Researcher: The target is an anti-sigma factor antagonist from Alphaproteobacteria.

Target sequence: MMESQTIGEMRVLSLTGRLDSINAAEMEAAIVAEIREGAVRLVLDCSGLTYVSSAGLRVFLVVAKRMREIGGRVILAGLAPSVKEVFAISGFLQILTVCETRDDAIAMYEQEAAR

Starting minibinder: MSPHTILLMILAAGLPIFQKEAEKKYPGSPEKQMDYIFDEMEKLLPIVVPIGDILAALEKAAKNN

Structure prediction before any mutation:
């Protein structure tokens, strides 16, 4: 399940439940739709994710590539320890930007946009 | 070791290879290196995921036979 919120110049997408081969394509399409609406500063709040499979990892890779293509950025936040371990084992922590909390990700964007 | 963990380790093994190739191809360009890494990881993922499904199916079939 995904919920969307706009905070200033940022789009925060809250992901909940399991991300596996059953729902990965649907989740990917929903996030891509938000990007098409002009979300160039994206935060994926993953604190509600309970499980991510190897098939689910594709979603994050596709989103990160799409954001790079439009000159934007994506920051992941709130990975539960079990989910973060999946990212660590697969090496995704080395290629994705991950913060501890959604507030940390928001603060990072606000620092970059500081007047 | 579960089929899931094996797939994750295959992805992890590919990453340092792609990082080395990216540095060779695009020295001094971290952005192009990262583009290369993402492209190569995206190519690997469709190969790795079906292998896990096949291994799981073979494991069930062997047990039922």
């Amino acid at each position: 399940m995904m919920e969307s919120q706009t905070i200033g110049e940022m789009r925060v997408l809250s992901l909940t439940g399991r991300l596996d081969s059953i729902n990965a394509a649907e989740m990917e399409a929903a996030i891509v739709a938000e990007i098409r609406e002009g979300a160039v500063r994206l935060v994926l709040d993953c604190s509600g994710l309970t499980y991510v499979s190897s098939a689910g990892l594709r979603v994050f890779l596709v989103v990160a590539k799409r954001m790079r293509e439009i000159g934007g950025r994506v920051i992941l936040a709130g990975l539960a320890p079990s989910v973060k371990e999946v990212f660590a084992i697969s090496g995704f922590l080395q290629i994705l930007t991950v913060c501890e909390t959604r507030d940390d990700a928001i603060a990072m964007y606000e620092q970059e946009a500081a007047r | 070791m579960s089929p899931h963990t094996i797939l994750l380790m295959i992805l992890a093994a590919g990453l340092p290879i792609f990082q080395k190739e990216a540095e060779k191809k695009y020295p001094g360009s971290p952005e192009k290196q990262m583009d290369y890494i993402f492209d190569e990881m995206e190519k690997l993922l469709p190969i790795v995921v079906p292998i896990g499904d096949i291994l799981a199916a073979l494991e069930k079939a062997a047990k039922n036979n």

Modeller: All structures and changes in binding here come from prediction, not measurement.

Researcher: The first variant makes M34W, F38M and V49L in the binder's second helix. M34 touches target R68 and I95, F38 lies against target L61, A64, K65, R68, I95 and L96, and V49 meets target S54 and A55. What happens?

Modeller: It comes out about level in the prediction, so the start remains the parent. W34 rests on target A64 and R68 and hydrogen-bonds to the I95 backbone, M38 keeps only target L61, K65 and I95, and L49 has valine's partners. Gains and losses may cancel.

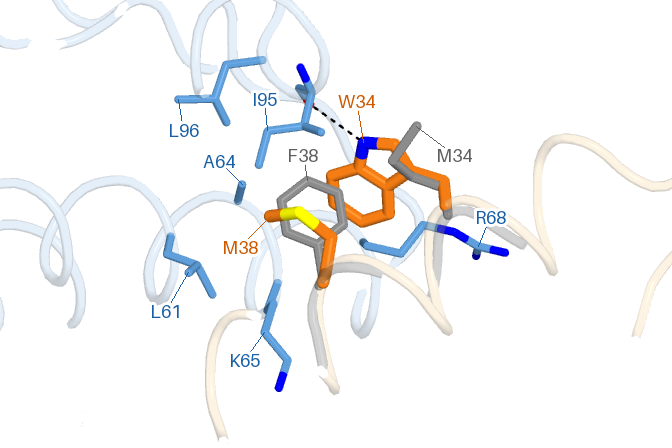
F38M and M34W beside target L61, A64, K65, R68, I95 and L96, with old side chains gray, new ones orange and target residues blue. Dashes in these pictures mark polar contacts in a single prediction; the text goes by what most predictions agree on, which may be fewer bonds.

Researcher: What about E31D? Binder E31, in the second helix, makes a backbone hydrogen bond to target R68.

Modeller: The prediction hardly moves, and the parent stays. D31 keeps that bond and adds a salt bridge to R68, which apparently counts for little.

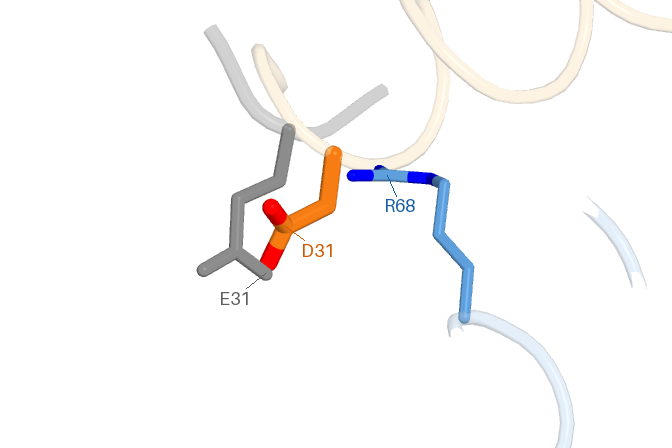
E31D beside target R68.

Researcher: Next are F38Y, E42K and L45Q. F38 covers the target patch around L61 and I95, E42 pairs with target K65, and L45 touches target R58 and L61.

Modeller: This variant comes out behind in the prediction. It has no reliable placement on the target, so its contacts are unknown. Making two hydrophobic contacts more polar and putting lysine near target K65 could both hurt, but no single edit can be blamed.

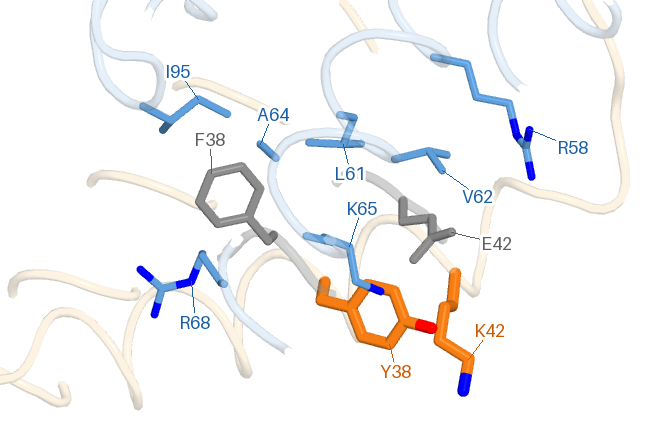
F38Y and E42K laid onto the parent's pose, with target R58, L61, V62, A64, K65, R68 and I95.

Researcher: And E31Q, removing the charge from the residue whose backbone bonds to target R68?

Modeller: It comes out roughly even with the parent, which stands. Q31 retains the bond, as expected of a contact that needs no particular side chain.

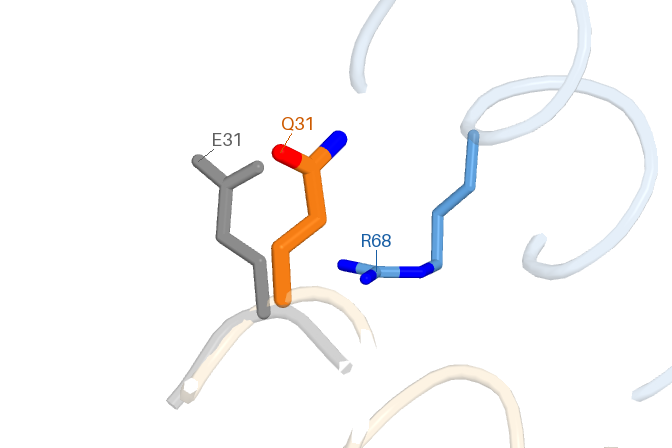
E31Q next to target R68.

Researcher: How do L15Q, Q19L and F38D fare together? In the first helix, L15 lies on target G91, Q94 and I95, while Q19 grazes Q94. F38 occupies the patch around target L61.

Modeller: The prediction puts them behind, and leaves the binding arrangement uncertain. Burying aspartate in a largely hydrophobic patch is probably costly, though either of the other edits may contribute.

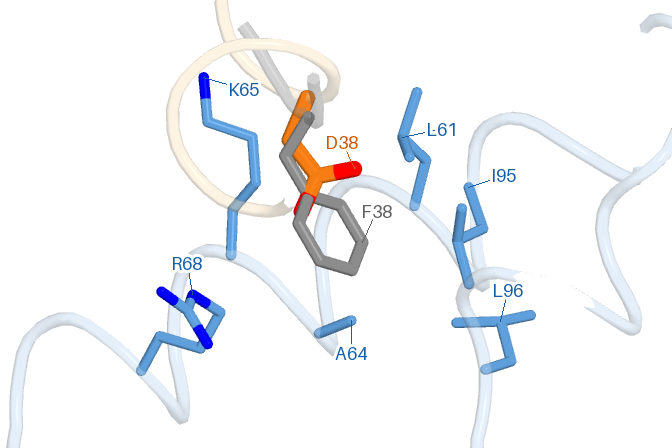
F38D overlaid on the parent's pose, with target L61, A64, K65, R68, I95 and L96.

Researcher: Now L7K with F38M. L7, in the first helix, has no stable target contact, and F38 spans the patch from target L61 to L96.

Modeller: This pair comes out far ahead in the prediction and becomes the parent. K7 only brushes target S54, while M38 lies against target L61, A64, K65 and R68. Binder H4 gains packing and a hydrogen bond with target Y51, and binder Q19 bonds to target Q94, though a few packing contacts disappear. Flexible methionine may let the helices settle better, but F38M brought no gain alongside M34W and V49L, so the credit belongs to the pair.

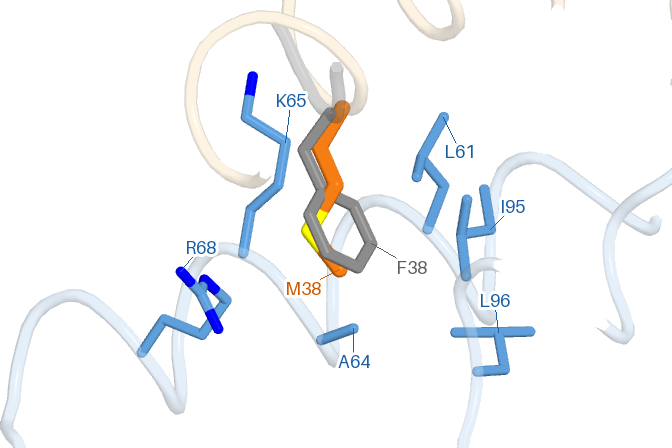
F38M among target L61, A64, K65, R68, I95 and L96.

Researcher: What does E31W do? In this parent, E31 has both a backbone bond and a salt bridge to target R68.

Modeller: It falls far behind in the prediction. W31 keeps the backbone bond and leans on R68, while binder H4 loses its hydrogen bond to target Y51. Since neutral glutamine was tolerated, tryptophan's bulk is a likelier cause than the missing charge.

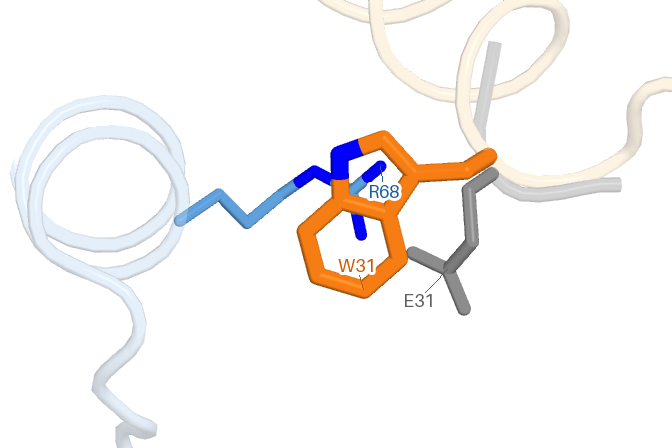
E31W alongside target R68.

Researcher: And D39F? Binder D39, in the second helix, forms a salt bridge with target K65.

Modeller: The variant comes out far behind the parent. F39 scarcely reaches K65, and binder H4 loses its hold on target Y51. The ring seems to give up a useful charge pair without finding a hydrophobic surface in return.

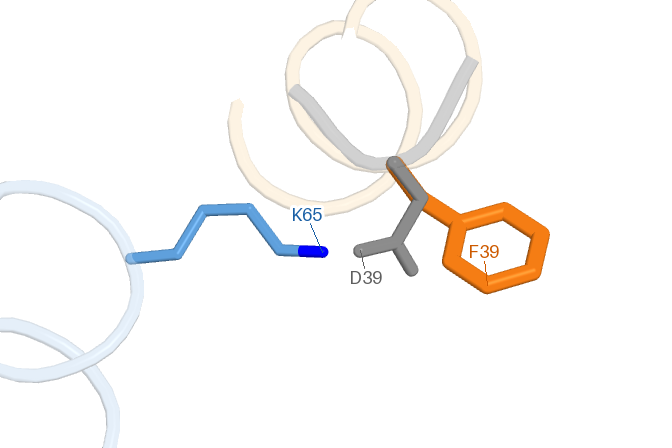
D39F near target K65.

Researcher: Take H4E, K7L and M38F. H4 packs and bonds with target Y51, K7 brushes target S54, and M38 touches target L61, A64, K65 and R68.

Modeller: In the prediction, that combination lands far behind. E4 shifts to target S53 and hydrogen-bonds with S54, L7 grazes S54, and F38 regains target I95 and L96. Binder Q19 loses its bond to target Q94. Undoing the successful pair plausibly explains the drop, despite added packing elsewhere, but the share due to H4E is unknown.

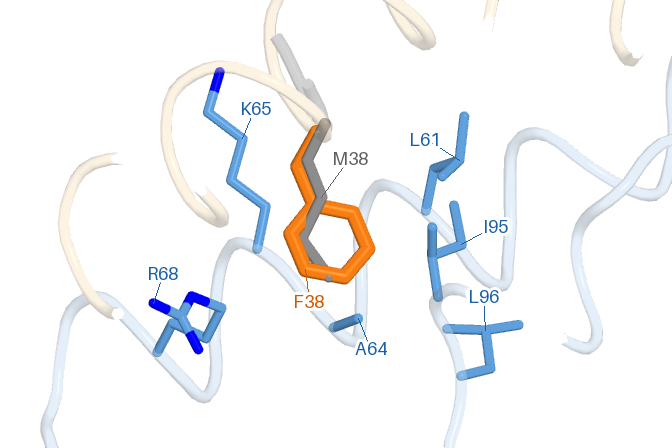
M38F with target L61, A64, K65, R68, I95 and L96.

Researcher: What about P46D? This second-helix proline makes no lasting contact with the target.

Modeller: It comes out ahead in the prediction and is carried forward. D46 forms a salt bridge with target R58, and binder K7, L45 and V49 settle against target S54. The charge pair probably helps, and replacing proline, which lacks a backbone hydrogen-bond donor, may also steady the helix.

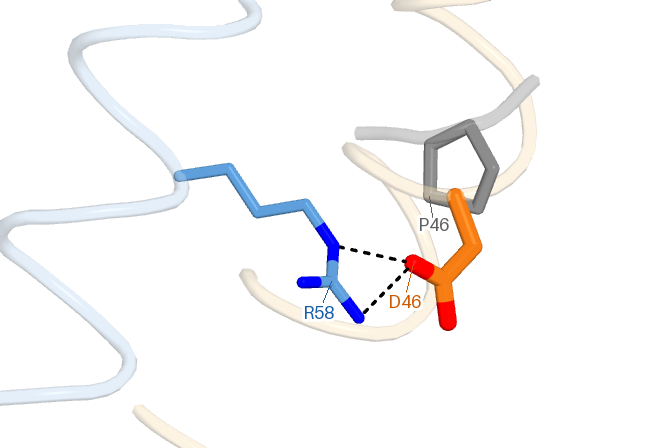
P46D beside target R58.

Researcher: Next come L15F, E42D and D46P. L15 touches target G91 and Q94, E42 bridges to target R58 and K65, and D46 pairs with R58.

Modeller: Together they come out far behind. F15 adds contact with target I95, and D42 keeps both bridges and touches target L61, but P46 loses the pairing with R58. The returning proline is the natural suspect, although this variant cannot separate the three edits.

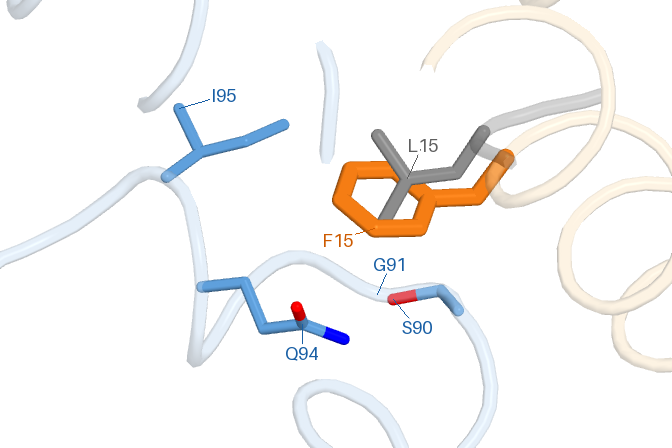
L15F against target S90, G91, Q94 and I95.

Researcher: How about K7L, P16K and E31Q? K7 rests on target S54, P16 in the first helix has no regular partner, and E31 has its backbone bond and salt bridge to target R68.

Modeller: The prediction puts this variant ahead, and all three edits enter the parent. Neither L7 nor K16 holds a target contact, and Q31 keeps only the backbone bond. Binder T5 now touches target I89, binder A12 makes a backbone bond with target S90, and binder L15 reaches target I95, while binder H4 leaves target Y51. Removing proline may improve the first helix's shape, but P16K is not tested alone. Evidently the design can do without K7 and the Y51 contact.

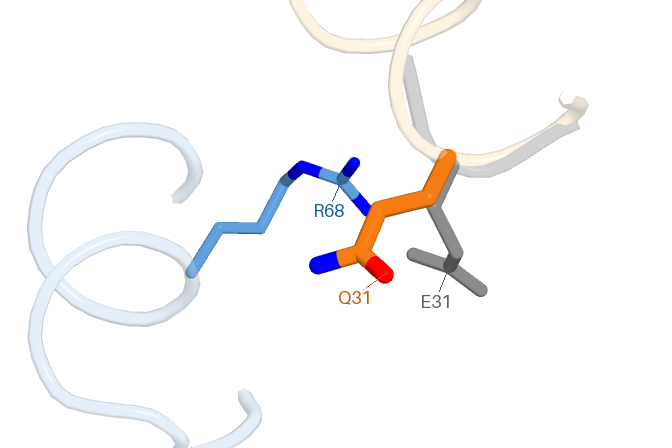
E31Q with target R68.

Researcher: And I37M? Binder I37, in the second helix, only skims target I95.

Modeller: There is essentially no predicted change, so the parent stays. M37 skims I95 too, suggesting a peripheral position. Binder Q19 loses its bond to target Q94 at no evident cost.

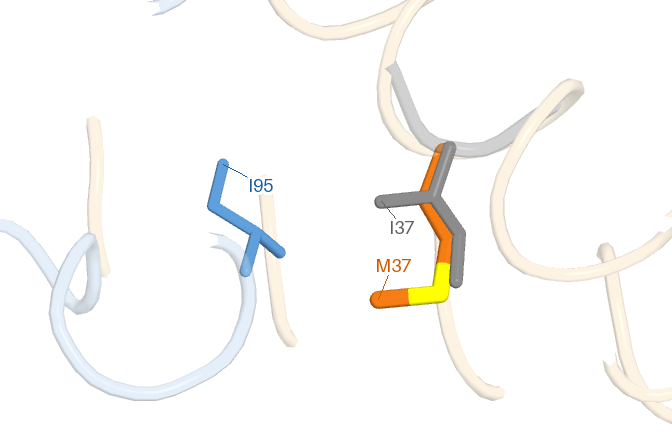
I37M near target I95.

Researcher: What happens with D46P alone, replacing the aspartate paired with target R58?

Modeller: It comes out far behind in the prediction. The bridge disappears, as do the contacts of binder T5, L45 and D53 with target I89, S54 and S21, respectively. This isolates position 46 as important, probably through charge pairing, helix geometry or both.

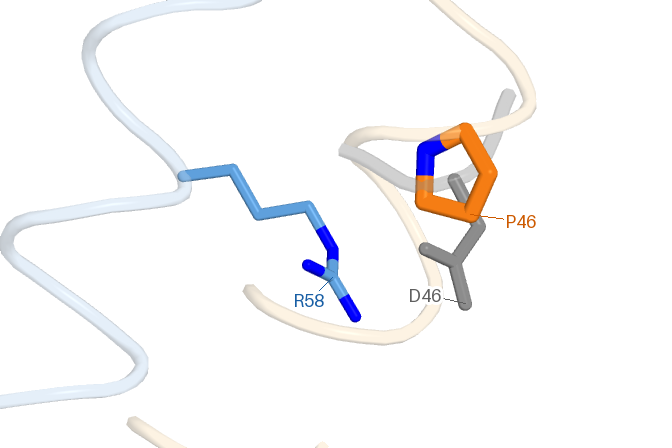
D46P next to target R58.

Researcher: What about Q31D? Q31 has just the backbone bond to target R68.

Modeller: Variant and parent come out about level, and glutamine stays. D31 adds a salt bridge to R68, again suggesting that charge matters little at this position.

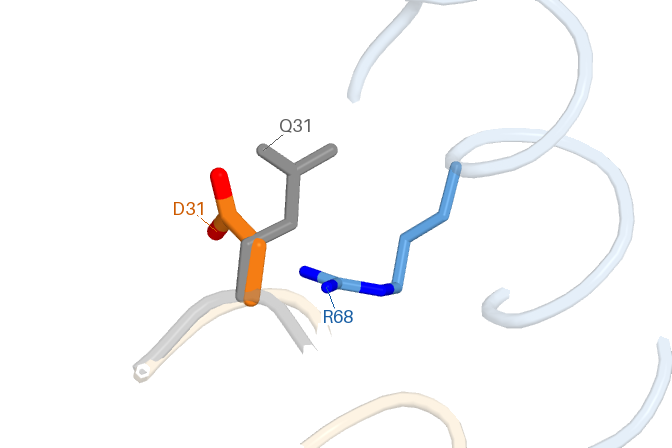
Q31D beside target R68.

Researcher: And E42I, at the glutamate that bridges to target R58 and K65?

Modeller: The prediction is close to a tie, and the parent is kept. I42 loses both bridges but lies against target L61 and V62, so hydrophobic contact may make up for them.

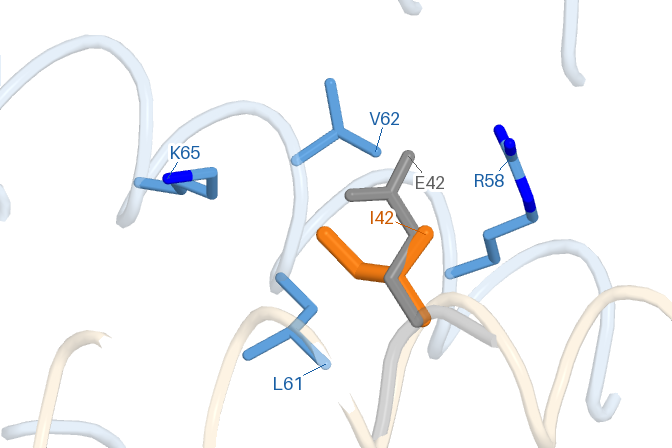
E42I among target R58, L61, V62 and K65.

Researcher: Which design is best overall?

Modeller: The one carrying P16K, E31Q, F38M and P46D, which comes out far ahead of the start in the prediction, with a confidently modelled interface.

Final sequence: MSPHTILLMILAAGLKIFQKEAEKKYPGSPQKQMDYIMDEMEKLLDIVVPIGDILAALEKAAKNN

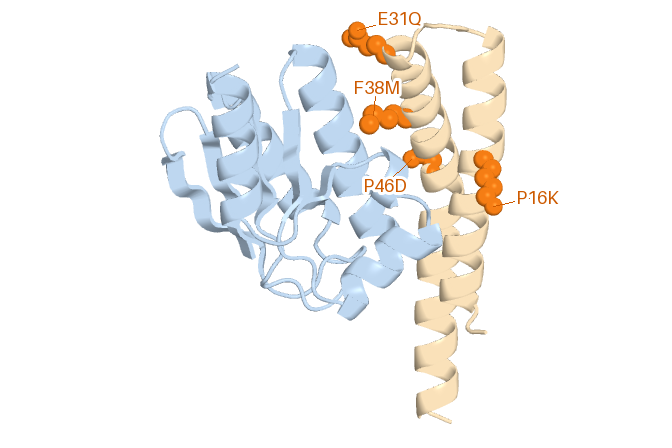
The whole final complex, with the target pale blue, the binder pale orange and side chains that differ from the start as orange spheres.

Researcher: What does this target want from a binder?

Modeller: The predictions favor a hydrophobic core bordered by acidic residues. On the binder's first helix, L8, L11, A12 and L15 cover the target stretch from V86 to I95, with a backbone bond from A12 to target S90. On the second, M34, M38 and M41 cover target L61, F92, I95 and neighbouring side chains, while L45 and V49 sit by target S54 and R58. None of these is edited alone, but the leading designs all have methionine at 38.

Along the border, binder D35, D39 and D46 pair with target R68, K65 and R58, respectively, and single edits support keeping aspartate at 39 and 46. Position 42 accepts glutamate or isoleucine, and 31 accepts glutamate, aspartate or glutamine, so not every salt bridge improves predicted binding. The predictions disfavor proline at 46, tryptophan at 31, phenylalanine at 39, and combinations that put polar or charged side chains into the hydrophobic core.